The starting design is a nanobody that sits against a putative gamma-glutamylcyclotransferase from Alphaproteobacteria, possibly a single domain of that protein. Every structure and outcome here is computed, reflecting how a model sees the interface rather than anything measured at the bench.

Target sequence: MNLKMEEVETKTLFFYGTLRDERVREIVIGDHIKQFNLIDGYLIGYKLHRVKNANYPLILRDPSSKVKICGLIAMGLDEKIVRILDIFEGKNYSRAEVVAFQAFDDTEVMSEIYMPKGSLQYSEEWIYEDWYRHEREFFFQYDFGIEGVRSPD

Starting nanobody: QVQLQESGGGLVQAGGSLRLSCAASGRTDGILIMGWFRQAPGTEREFVAAIVRVVLNTYYADSVKGRFTISIDKAKNTVYLQMNSLKPEDTAVYYCAATEPGPSLGGKRYWGQGTQVTVSS

In silico complex, binder last:
């Protein structure tokens, strides 16, 4: 008697933080980046803040918020890619189910995000464009240890 | 906690070769990137090479491209730096580094004690 489920399982994730950056994705998942699709999307009912004393974000539920948290919907992620991303995000985060929306037409897409497991302290709002401009080089140099990636001027 | 142990340094004539090793022990399951830095006296520590453990992508400083090769033996948790066509300006203390990146506590980086490489003319 066979259980069903010989289908290749894939997942859909929403990237709200440093994984929005193409170079971060290249370093973390290498050539596998070509094996899935990315589309612009957003979340509603959340807030995005800096982890206290860090240069990367955490996401918090905020059900009354109507602010769009912009990011990328990554579709077609296989088990290997998801495992690599779990390592990158680390032990303080776990995947949680969410509804994301495609930016083009607001179509709902069932997805997962990396949510903090416990009470991480946080500070001001985290803004991707500010990180990209002012903190990206430090992130690569110290968090990855790969010198030579620079912030744009 | 992760411990890193370098070996393979020494004295070699210009044009020669050396192979450095760095064995990682302890809690290595969160280590994504391993690599090498070097520091000559009176200078800042500089990046040499890195490998992403799972996907095996490699990265090199421009000054060593084509001469140095980084590789990994996952079974031994050991990273290697093959250094060919060595030049006197490659003289430095070489440090192994391992990085546990991501949103936990700002990423942790671990360092070895360093191994001296001296290239004579």
């Amino acid at each position: 008697m066979n259980l069903k489920m010989e289908e290749v399982e894939t997942k859909t994730l929403f990237f709200y933080g440093t994984l929005r950056d193409e170079r971060v994705r290249e370093i973390v998942i290498g050539d596998h980046i070509k094996q899935f699709n990315l589309i612009d999307g957003y979340l509603i009912g959340y807030k995005l803040h800096r982890v206290k004393n860090a240069n990367y974000p955490l996401i918090l539920r905020d059900p009354s918020s109507k602010v769009k948290i912009c990011g990328l919907i990554a579709m077609g992620l296989d088990e290997k890619i998801v495992r690599i991303l779990d390592i990158f995000e680390g032990k303080n985060y776990s995947r949680a189910e969410v509804v994301a929306f495609q930016a083009f037409d607001d179509t709902e897409v069932m997805s997962e995000i990396y949510m903090p497991k416990g009470s991480l302290q946080y500070s001001e709002e985290w803004i991707y464009e500010d990180w990209y401009r002012h903190e990206r080089e430090f992130f690569f140099q110290y968090d990855f240890g790969i010198e030579g990636v620079r912030s744009p001027d | 906690q992760v411990q890193l142990q370098e070996s393979g340094g020494g004295l070699v004539q210009a044009g020669g070769s050396l192979r450095l090793s760095c064995a990682a022990s302890g809690r290595t399951d969160g280590i994504l990137i391993m690599g090498w830095f070097r520091q000559a006296p009176g200078t800042e520590r500089e990046f040499v090479a890195a490998i992403v453990r799972v996907v095996l992508n490699t990265y090199y400083a421009d000054s060593v491209k084509g001469r140095f090769t980084i590789s990994i033996d996952k079974a031994k948790n050991t990273v290697y730096l093959q250094m060919n066509s060595l030049k006197p300006e490659d003289t430095a203390v070489y440090y192994c580094a391992a990085t546990e990146p991501g949103p936990s506590l700002g990423g942790k980086r671990y360092w070895g004690q360093g191994t001296q490489v001296t290239v004579s003319s």

Residues are numbered sequentially along each chain, not by an antibody numbering scheme.

The nanobody uses all three CDR loops and part of its framework. In CDR1, Leu32 and Ile33 lie against target Phe88 and Phe144. In CDR2, Val52, Val54 and Val55 meet target Ile27, Ile84 and Ile29, respectively. Nanobody Phe37, Phe47, Ala50 and Tyr59 together cover the target loop from Gly145 to Glu147. CDR3 rests on both target phenylalanines and hydrogen bonds to target Tyr56 and the backbone of Gln141 and Tyr142.

Each round tests a substitution against the parent sequence, meaning the best design up to that point.

## Round 1: Position 99

Q: What does T99V do in CDR3?

A: The variant is predicted to bind worse. Nanobody Thr99 rests against target Phe144, whereas with valine the nanobody cannot be placed reliably. The side chains have nearly the same shape, so the loss of the hydroxyl is the likely cause. Threonine stays.

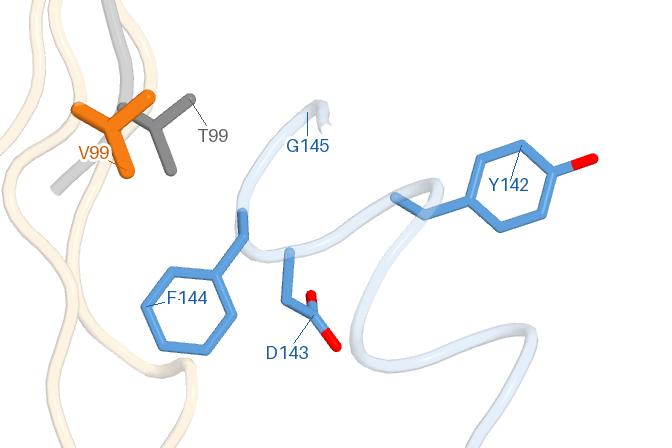
T99V near target Asp143, Phe144 and Gly145, with the old side chain in gray, the new one in orange and target residues in blue. Here and below, any dashes link polar atoms that lie close in one sampled model; some don't hold up in repeat predictions, and the text doesn't count them.

## Round 2: Position 55

Q: How does V55L fare in CDR2?

A: Predicted binding is reduced. The nanobody's valine touches target Ile29, and the leucine variant has no dependable docking position. Leucine is also hydrophobic, but it is longer and may not fit the space. The parent sequence is kept.

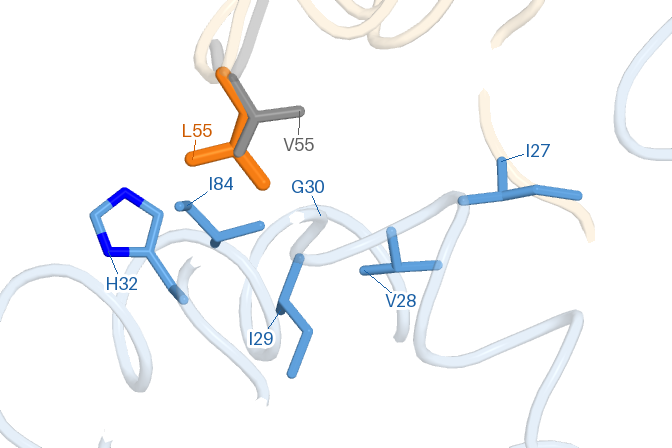
V55L beside target Ile29, Gly30 and Ile84.

## Round 3: Position 52

Q: What follows from V52T in CDR2?

A: The modelled interface deteriorates. Valine lies against target Ile27; with threonine, the arrangement of the complex is uncertain. Trading a methyl for a hydroxyl may give up nonpolar contact without supplying a well-placed hydrogen bond. It is not adopted.

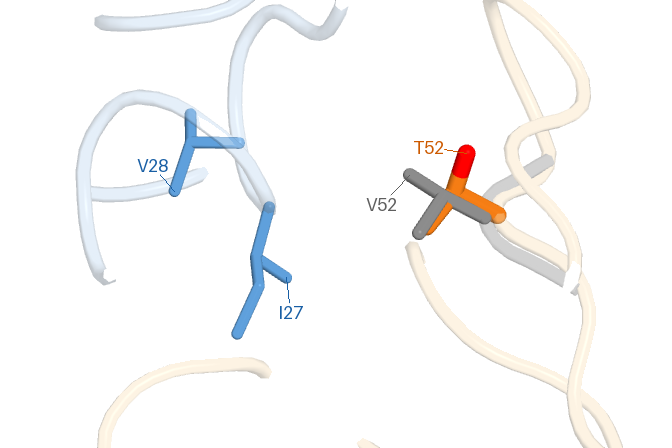
T52 of the V52T variant, overlaid on the earlier complex beside target Ile27 and Val28.

## Round 4: Position 99

Q: How does T99I compare with the parent sequence?

A: It is computed to be unfavorable. A larger hydrophobic residue could in principle cover more of target Phe144 than threonine does, but no trustworthy complex emerges. Isoleucine, like valine, lacks a hydroxyl, which again suggests that this group matters. Thr99 remains.

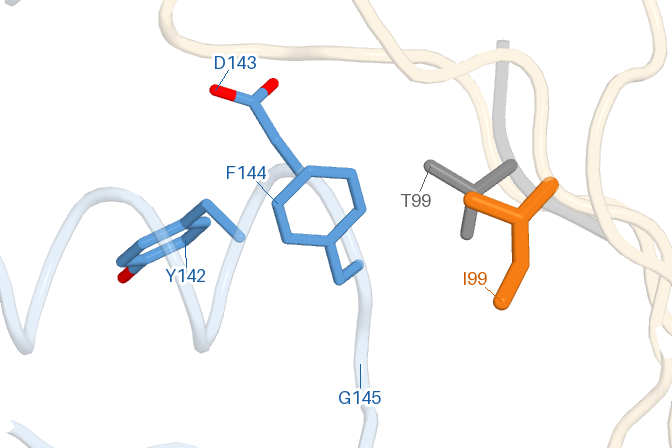
T99I near target Asp143, Phe144 and Gly145.

## Round 5: Position 55

Q: What is the effect of V55I?

A: This variant is predicted to bind worse. Isoleucine keeps valine's branching and adds a carbon, yet the contact with target Ile29 gives way to an uncertain placement. Together with leucine, this hints at limited room. Valine is retained.

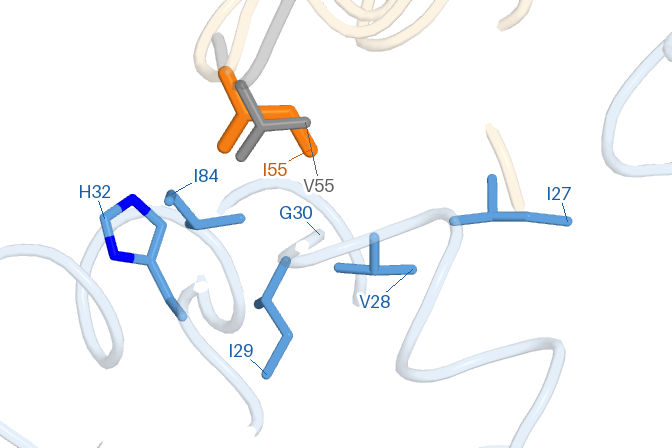
V55I beside target Ile29, Gly30 and Ile84.

## Round 6: Position 59

Q: What happens with Y59I in CDR2?

A: Predicted binding is essentially unchanged. The tyrosine spans target Ile27 and Ile146, while the isoleucine variant cannot be positioned with confidence. The contacts do not explain the similar outcome, so this is weak evidence that the ring is dispensable. Tyr59 stays.

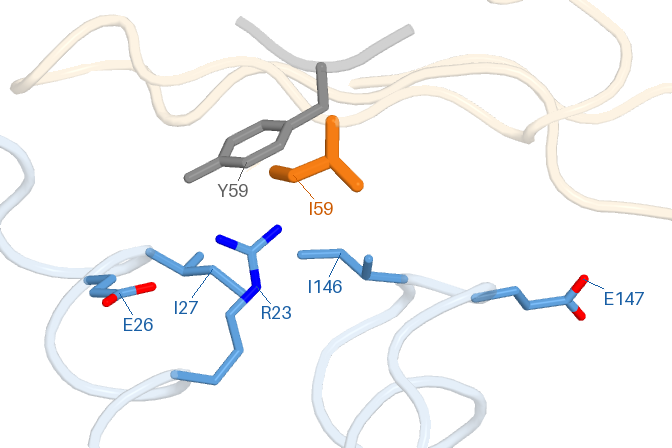
Y59I near target Ile27, Ile146 and Glu147.

## Round 7: Position 104

Q: What does S104P do in CDR3?

A: The variant is predicted to bind about as well as the parent sequence. Serine forms a backbone hydrogen bond with target Tyr56. Proline restricts a loop and has no backbone NH to donate, but its contacts here are unresolved, leaving the result unexplained. Serine is kept.

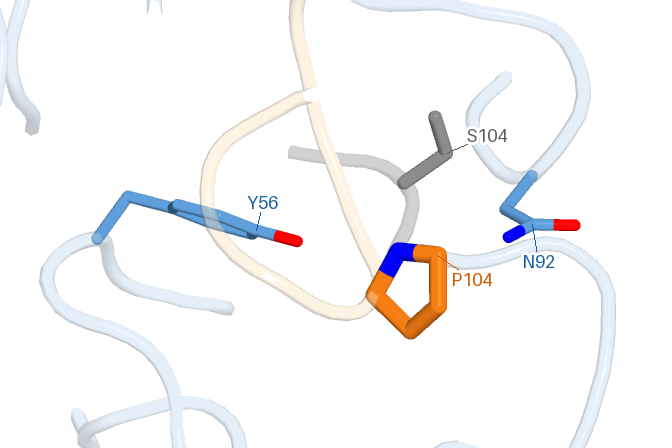
S104P overlaid on the earlier complex, near target Tyr56 and Asn92.

## Round 8: Position 52

Q: How does V52N fare?

A: Predicted binding is greatly improved. Where valine simply leans on target Ile27, asparagine hydrogen bonds to the backbone of target Ile27 and Val28. These helical residues have hydrophobic side chains, but their main chain still offers polar partners. Asparagine's amide extends farther than threonine's hydroxyl, which may explain why these two polar residues fare so differently. V52N enters the parent sequence.

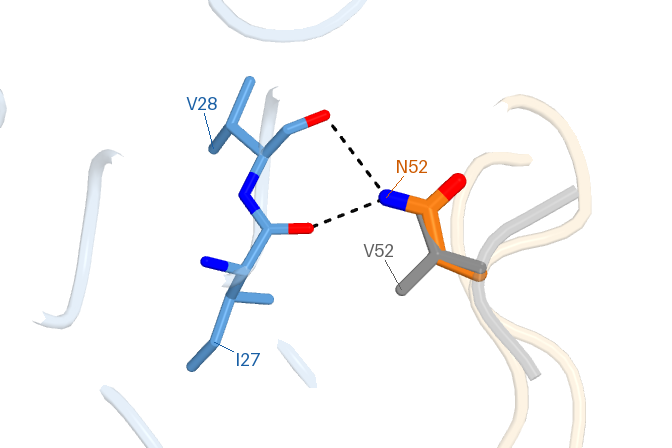
V52N beside target Ile27 and Val28.

## Round 9: Position 109

Q: What comes of R109Y in CDR3?

A: The modelled interface deteriorates sharply. The nanobody's arginine hydrogen bonds to the backbone of target Gln141, and with tyrosine there is no reliable binding geometry. Arginine's long, flexible chain and positively charged tip suit backbone carbonyls in a way that a rigid, neutral ring probably cannot match. Arg109 is retained.

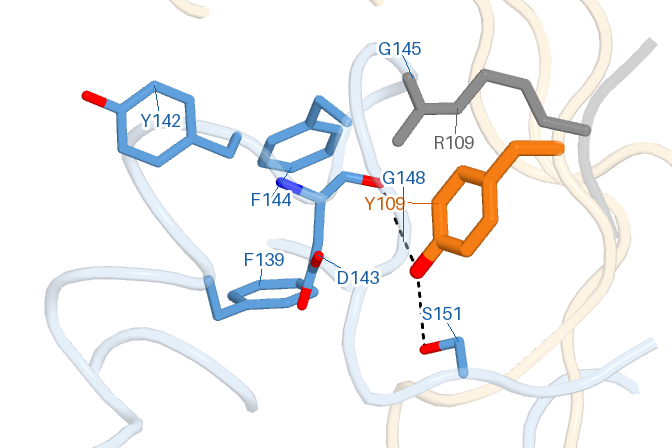
R109Y near target Tyr142, Asp143 and Phe144.

## Round 10: Position 52

Q: What is the effect of N52G?

A: The variant is predicted to bind far worse. Glycine removes the amide that bonds to the backbone of target Ile27 and Val28, and the complex becomes uncertain. Added loop flexibility may contribute, but the result supports the idea that asparagine's side chain anchors CDR2. Asn52 stays.

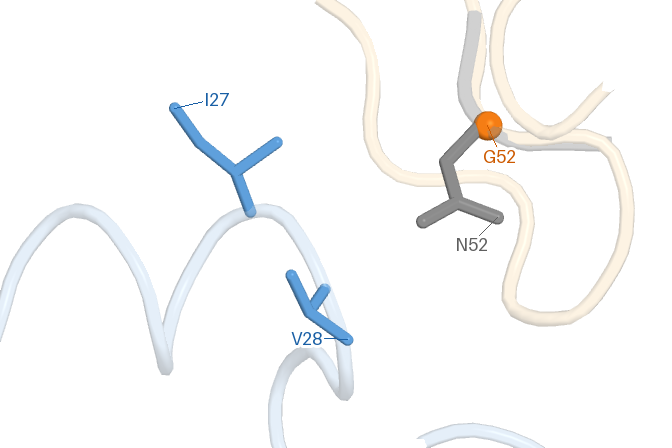
N52G overlaid on the earlier complex, beside target Ile27 and Val28.

## Round 11: Position 55

Q: How does V55I behave now that the nanobody carries Asn52?

A: Predicted binding is reduced. Valine touches target Ile29 and Gly30 in this parent sequence, whereas isoleucine keeps only Ile29. Nanobody Ile33 also loses its contacts with target Phe144 and Ile146. The extra bulk may shift the nanobody enough to disturb packing at another loop. Val55 remains.

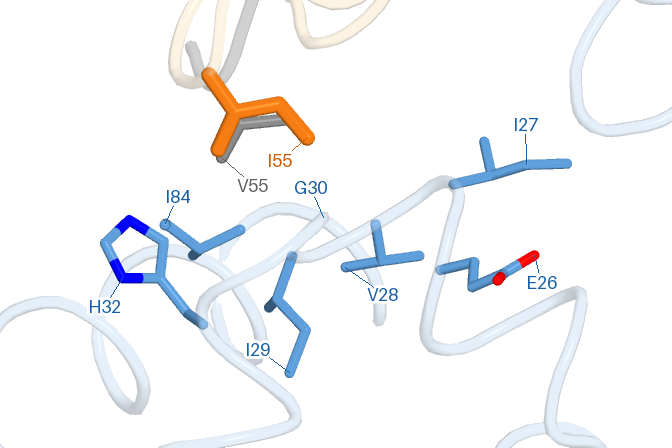
V55I with target Ile29, Gly30 and neighboring residues.

## Round 12: Position 99

Q: What does T99V do in the current parent sequence?

A: It is computed to be strongly unfavorable. Here the threonine both lies against target Phe144 and hydrogen bonds to its backbone. Valine's side chain cannot form that bond, and the variant has no dependable placement. A useful hydroxyl would account for every result at this position. Threonine is kept.

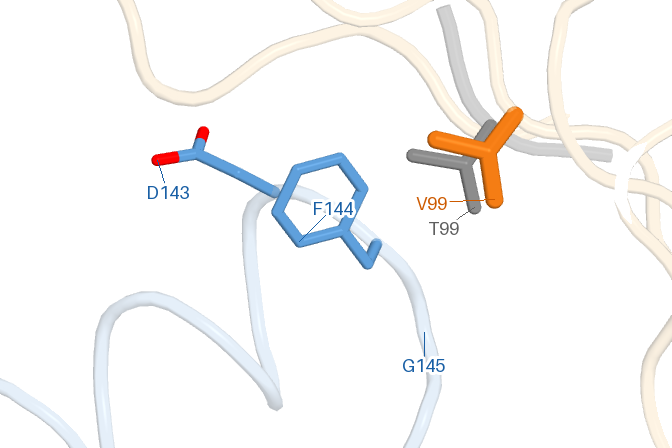
T99V beside target Asp143, Phe144 and Gly145.

## Round 13: Position 102

Q: What follows from G102D in CDR3?

A: Predicted binding stays about the same. Aspartate preserves glycine's backbone hydrogen bond with target Tyr56 and adds a bond to target Asn92. The gain may be offset by the cost of shedding water from a carboxylate, or by repulsion from nearby target Glu89. The parent sequence keeps glycine.

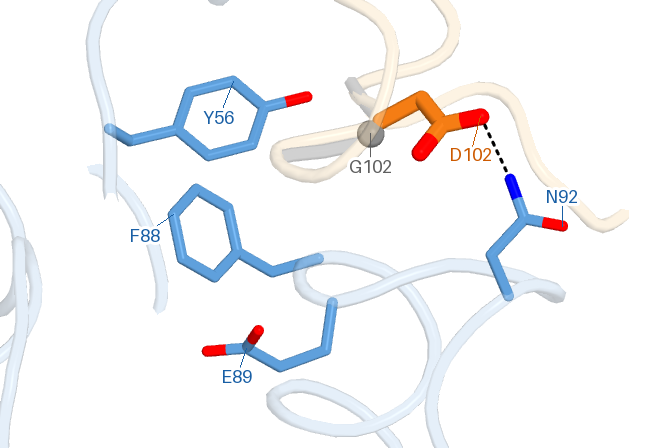
G102D among target Tyr56, Glu89 and Asn92.

## Round 14: Position 109

Q: How does R109H compare with the parent sequence?

A: Predicted binding is greatly reduced. Arginine bonds to the backbone of target Gln141, but the histidine variant cannot be placed reliably. Histidine can donate hydrogen bonds, though it is shorter and mostly uncharged at neutral pH. As with tyrosine, the missing reach or charge may be responsible. Arginine stays.

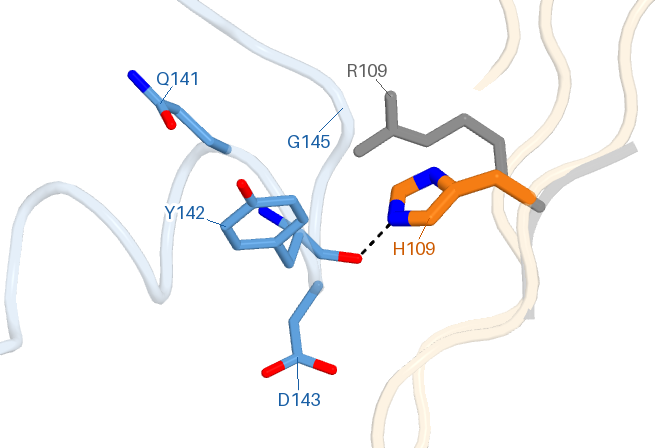
R109H near target Gln141, Tyr142 and Asp143.

## Round 15: Position 54

Q: What happens with V54M in CDR2?

A: The modelled interface improves. Valine reaches target Ile84, while methionine contacts both Ile84 and Ile87, about a helical turn apart. Its longer, flexible side chain probably covers more of this hydrophobic face. Extra length thus appears useful here, although it is not at neighboring nanobody position 55. V54M is carried forward alongside V52N.

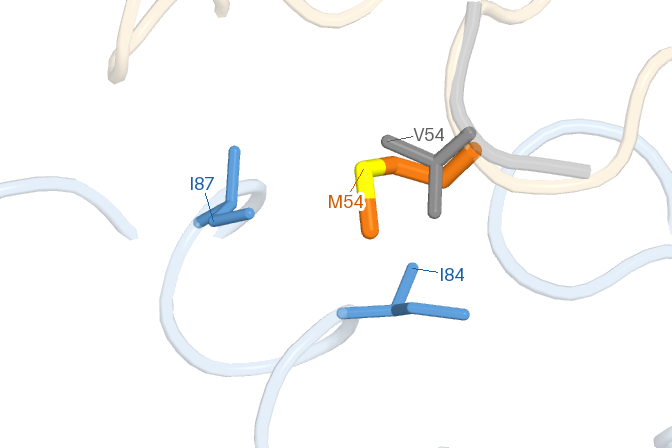
V54M beside target Ile84 and Ile87.

## Round 16: Position 102

Q: What is the effect of G102K?

A: The variant is predicted to bind better. Glycine offers a backbone hydrogen bond with target Tyr56. Lysine instead lies along target Tyr56 and Glu89, forms a salt bridge with Glu89, and makes a backbone hydrogen bond with target Asp143.

The surrounding CDR3 contacts change too. Nanobody Pro103 leaves target Tyr56 and gains contact with Asp143, Ser104 gains a hydrogen bond to Tyr56, and Leu105 meets target Val51. Both charge pairing and this resettling of the loop may contribute. G102K joins the parent sequence.

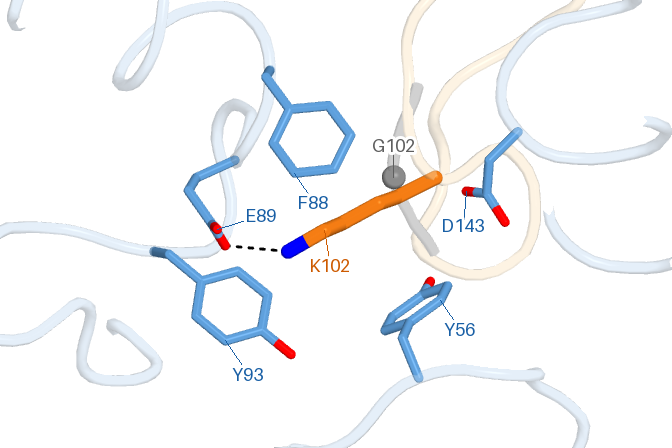
G102K among target Tyr56, Glu89 and Asp143.

## Round 17: Position 102

Q: How does K102W fare?

A: The modelled interface deteriorates greatly. Tryptophan touches target Tyr56, Phe88, Glu89, Phe139 and Asp143, and hydrogen bonds to the backbone of Phe88 and Glu89. However, lysine's salt bridge with Glu89 and backbone bond with Asp143 are gone. A bulky neutral ring may crowd the site and shield acidic groups without balancing their charge. Broader contact need not mean better predicted binding, and Lys102 is retained.

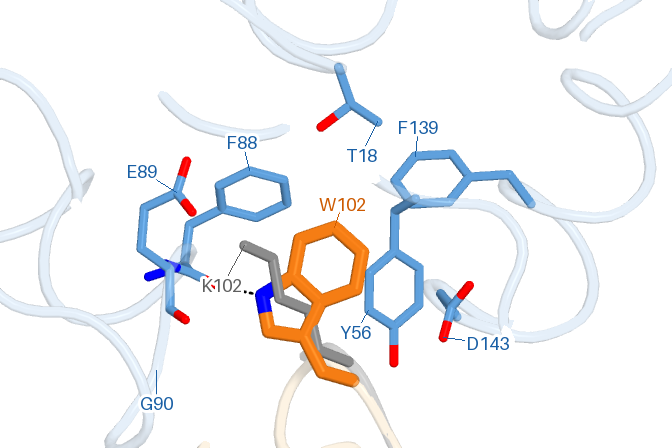
K102W among target Tyr56, Phe88, Glu89, Phe139 and Asp143.

## Round 18: Position 57

Q: What does N57A do in CDR2?

A: Predicted binding is reduced. Asparagine only grazes target Glu26 and Gly30, and alanine makes no persistent contact. Elsewhere, nanobody Phe47 gains contact with target Gly145, and Thr99 with target Asp143. Meanwhile, nanobody Ala50 loses target Ile146, Ser104 loses its hydrogen bond to target Tyr56, and Leu105 no longer rests against target Asn92. The local contacts explain little, so the asparagine may act indirectly by shaping CDR2. It stays.

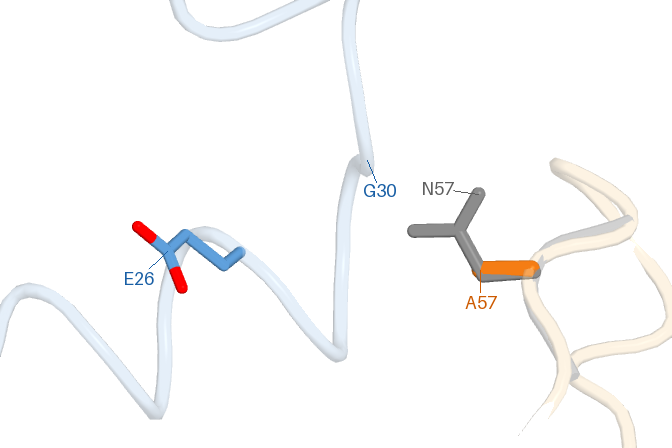
N57A near target Glu26 and Gly30.

## The resulting design

The best design overall carries V52N/V54M/G102K. It is predicted to bind far better than the starting nanobody, and its interface is modelled with confidence.

Final nanobody: QVQLQESGGGLVQAGGSLRLSCAASGRTDGILIMGWFRQAPGTEREFVAAINRMVLNTYYADSVKGRFTISIDKAKNTVYLQMNSLKPEDTAVYYCAATEPKPSLGGKRYWGQGTQVTVSS

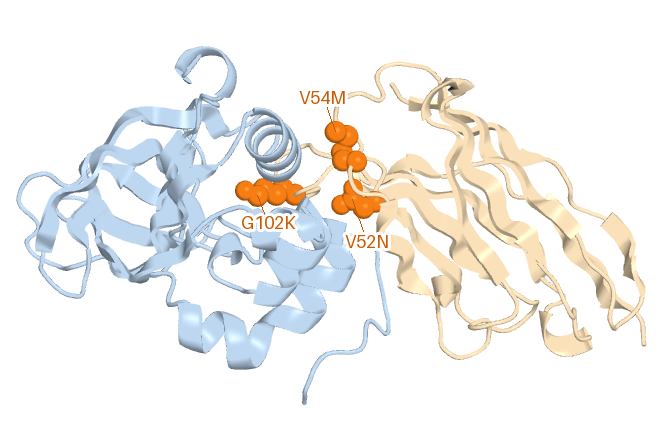
The whole final complex, with the target in pale blue, the nanobody in pale orange and the side chains that differ from the start as orange spheres.

## What this target wants

The predictions favor a hydrophobic interface held by well-placed polar groups. In the final model, nanobody Leu32 and Pro101 cover target Phe88, while Ile33, Phe47, Ala50 and Tyr59 gather around target Ile146. Nanobody Leu105 fits among target Val51, Tyr56, Asn92, Tyr93 and Leu120. Most of these positions are untested, so their roles are inferred from contacts alone.

The clearest computed preferences are at nanobody positions that engage the target's backbone: asparagine at 52 for target Ile27 and Val28, and arginine at 109 for target Gln141 and Tyr142. Threonine is favored at 99, against target Phe144, although its hydrogen bond does not appear in every model. Position 54 favors a long, flexible hydrophobic side chain across target Ile84 and Ile87, position 55 a compact valine, and position 102 a lysine that pairs with target Glu89.

The predictions argue against threonine or glycine at nanobody position 52, larger aliphatic residues at 55, valine or isoleucine at 99, tryptophan at 102, and tyrosine or histidine at 109. They also favor keeping nanobody Asn57 over alanine, despite its slight direct contact with the target.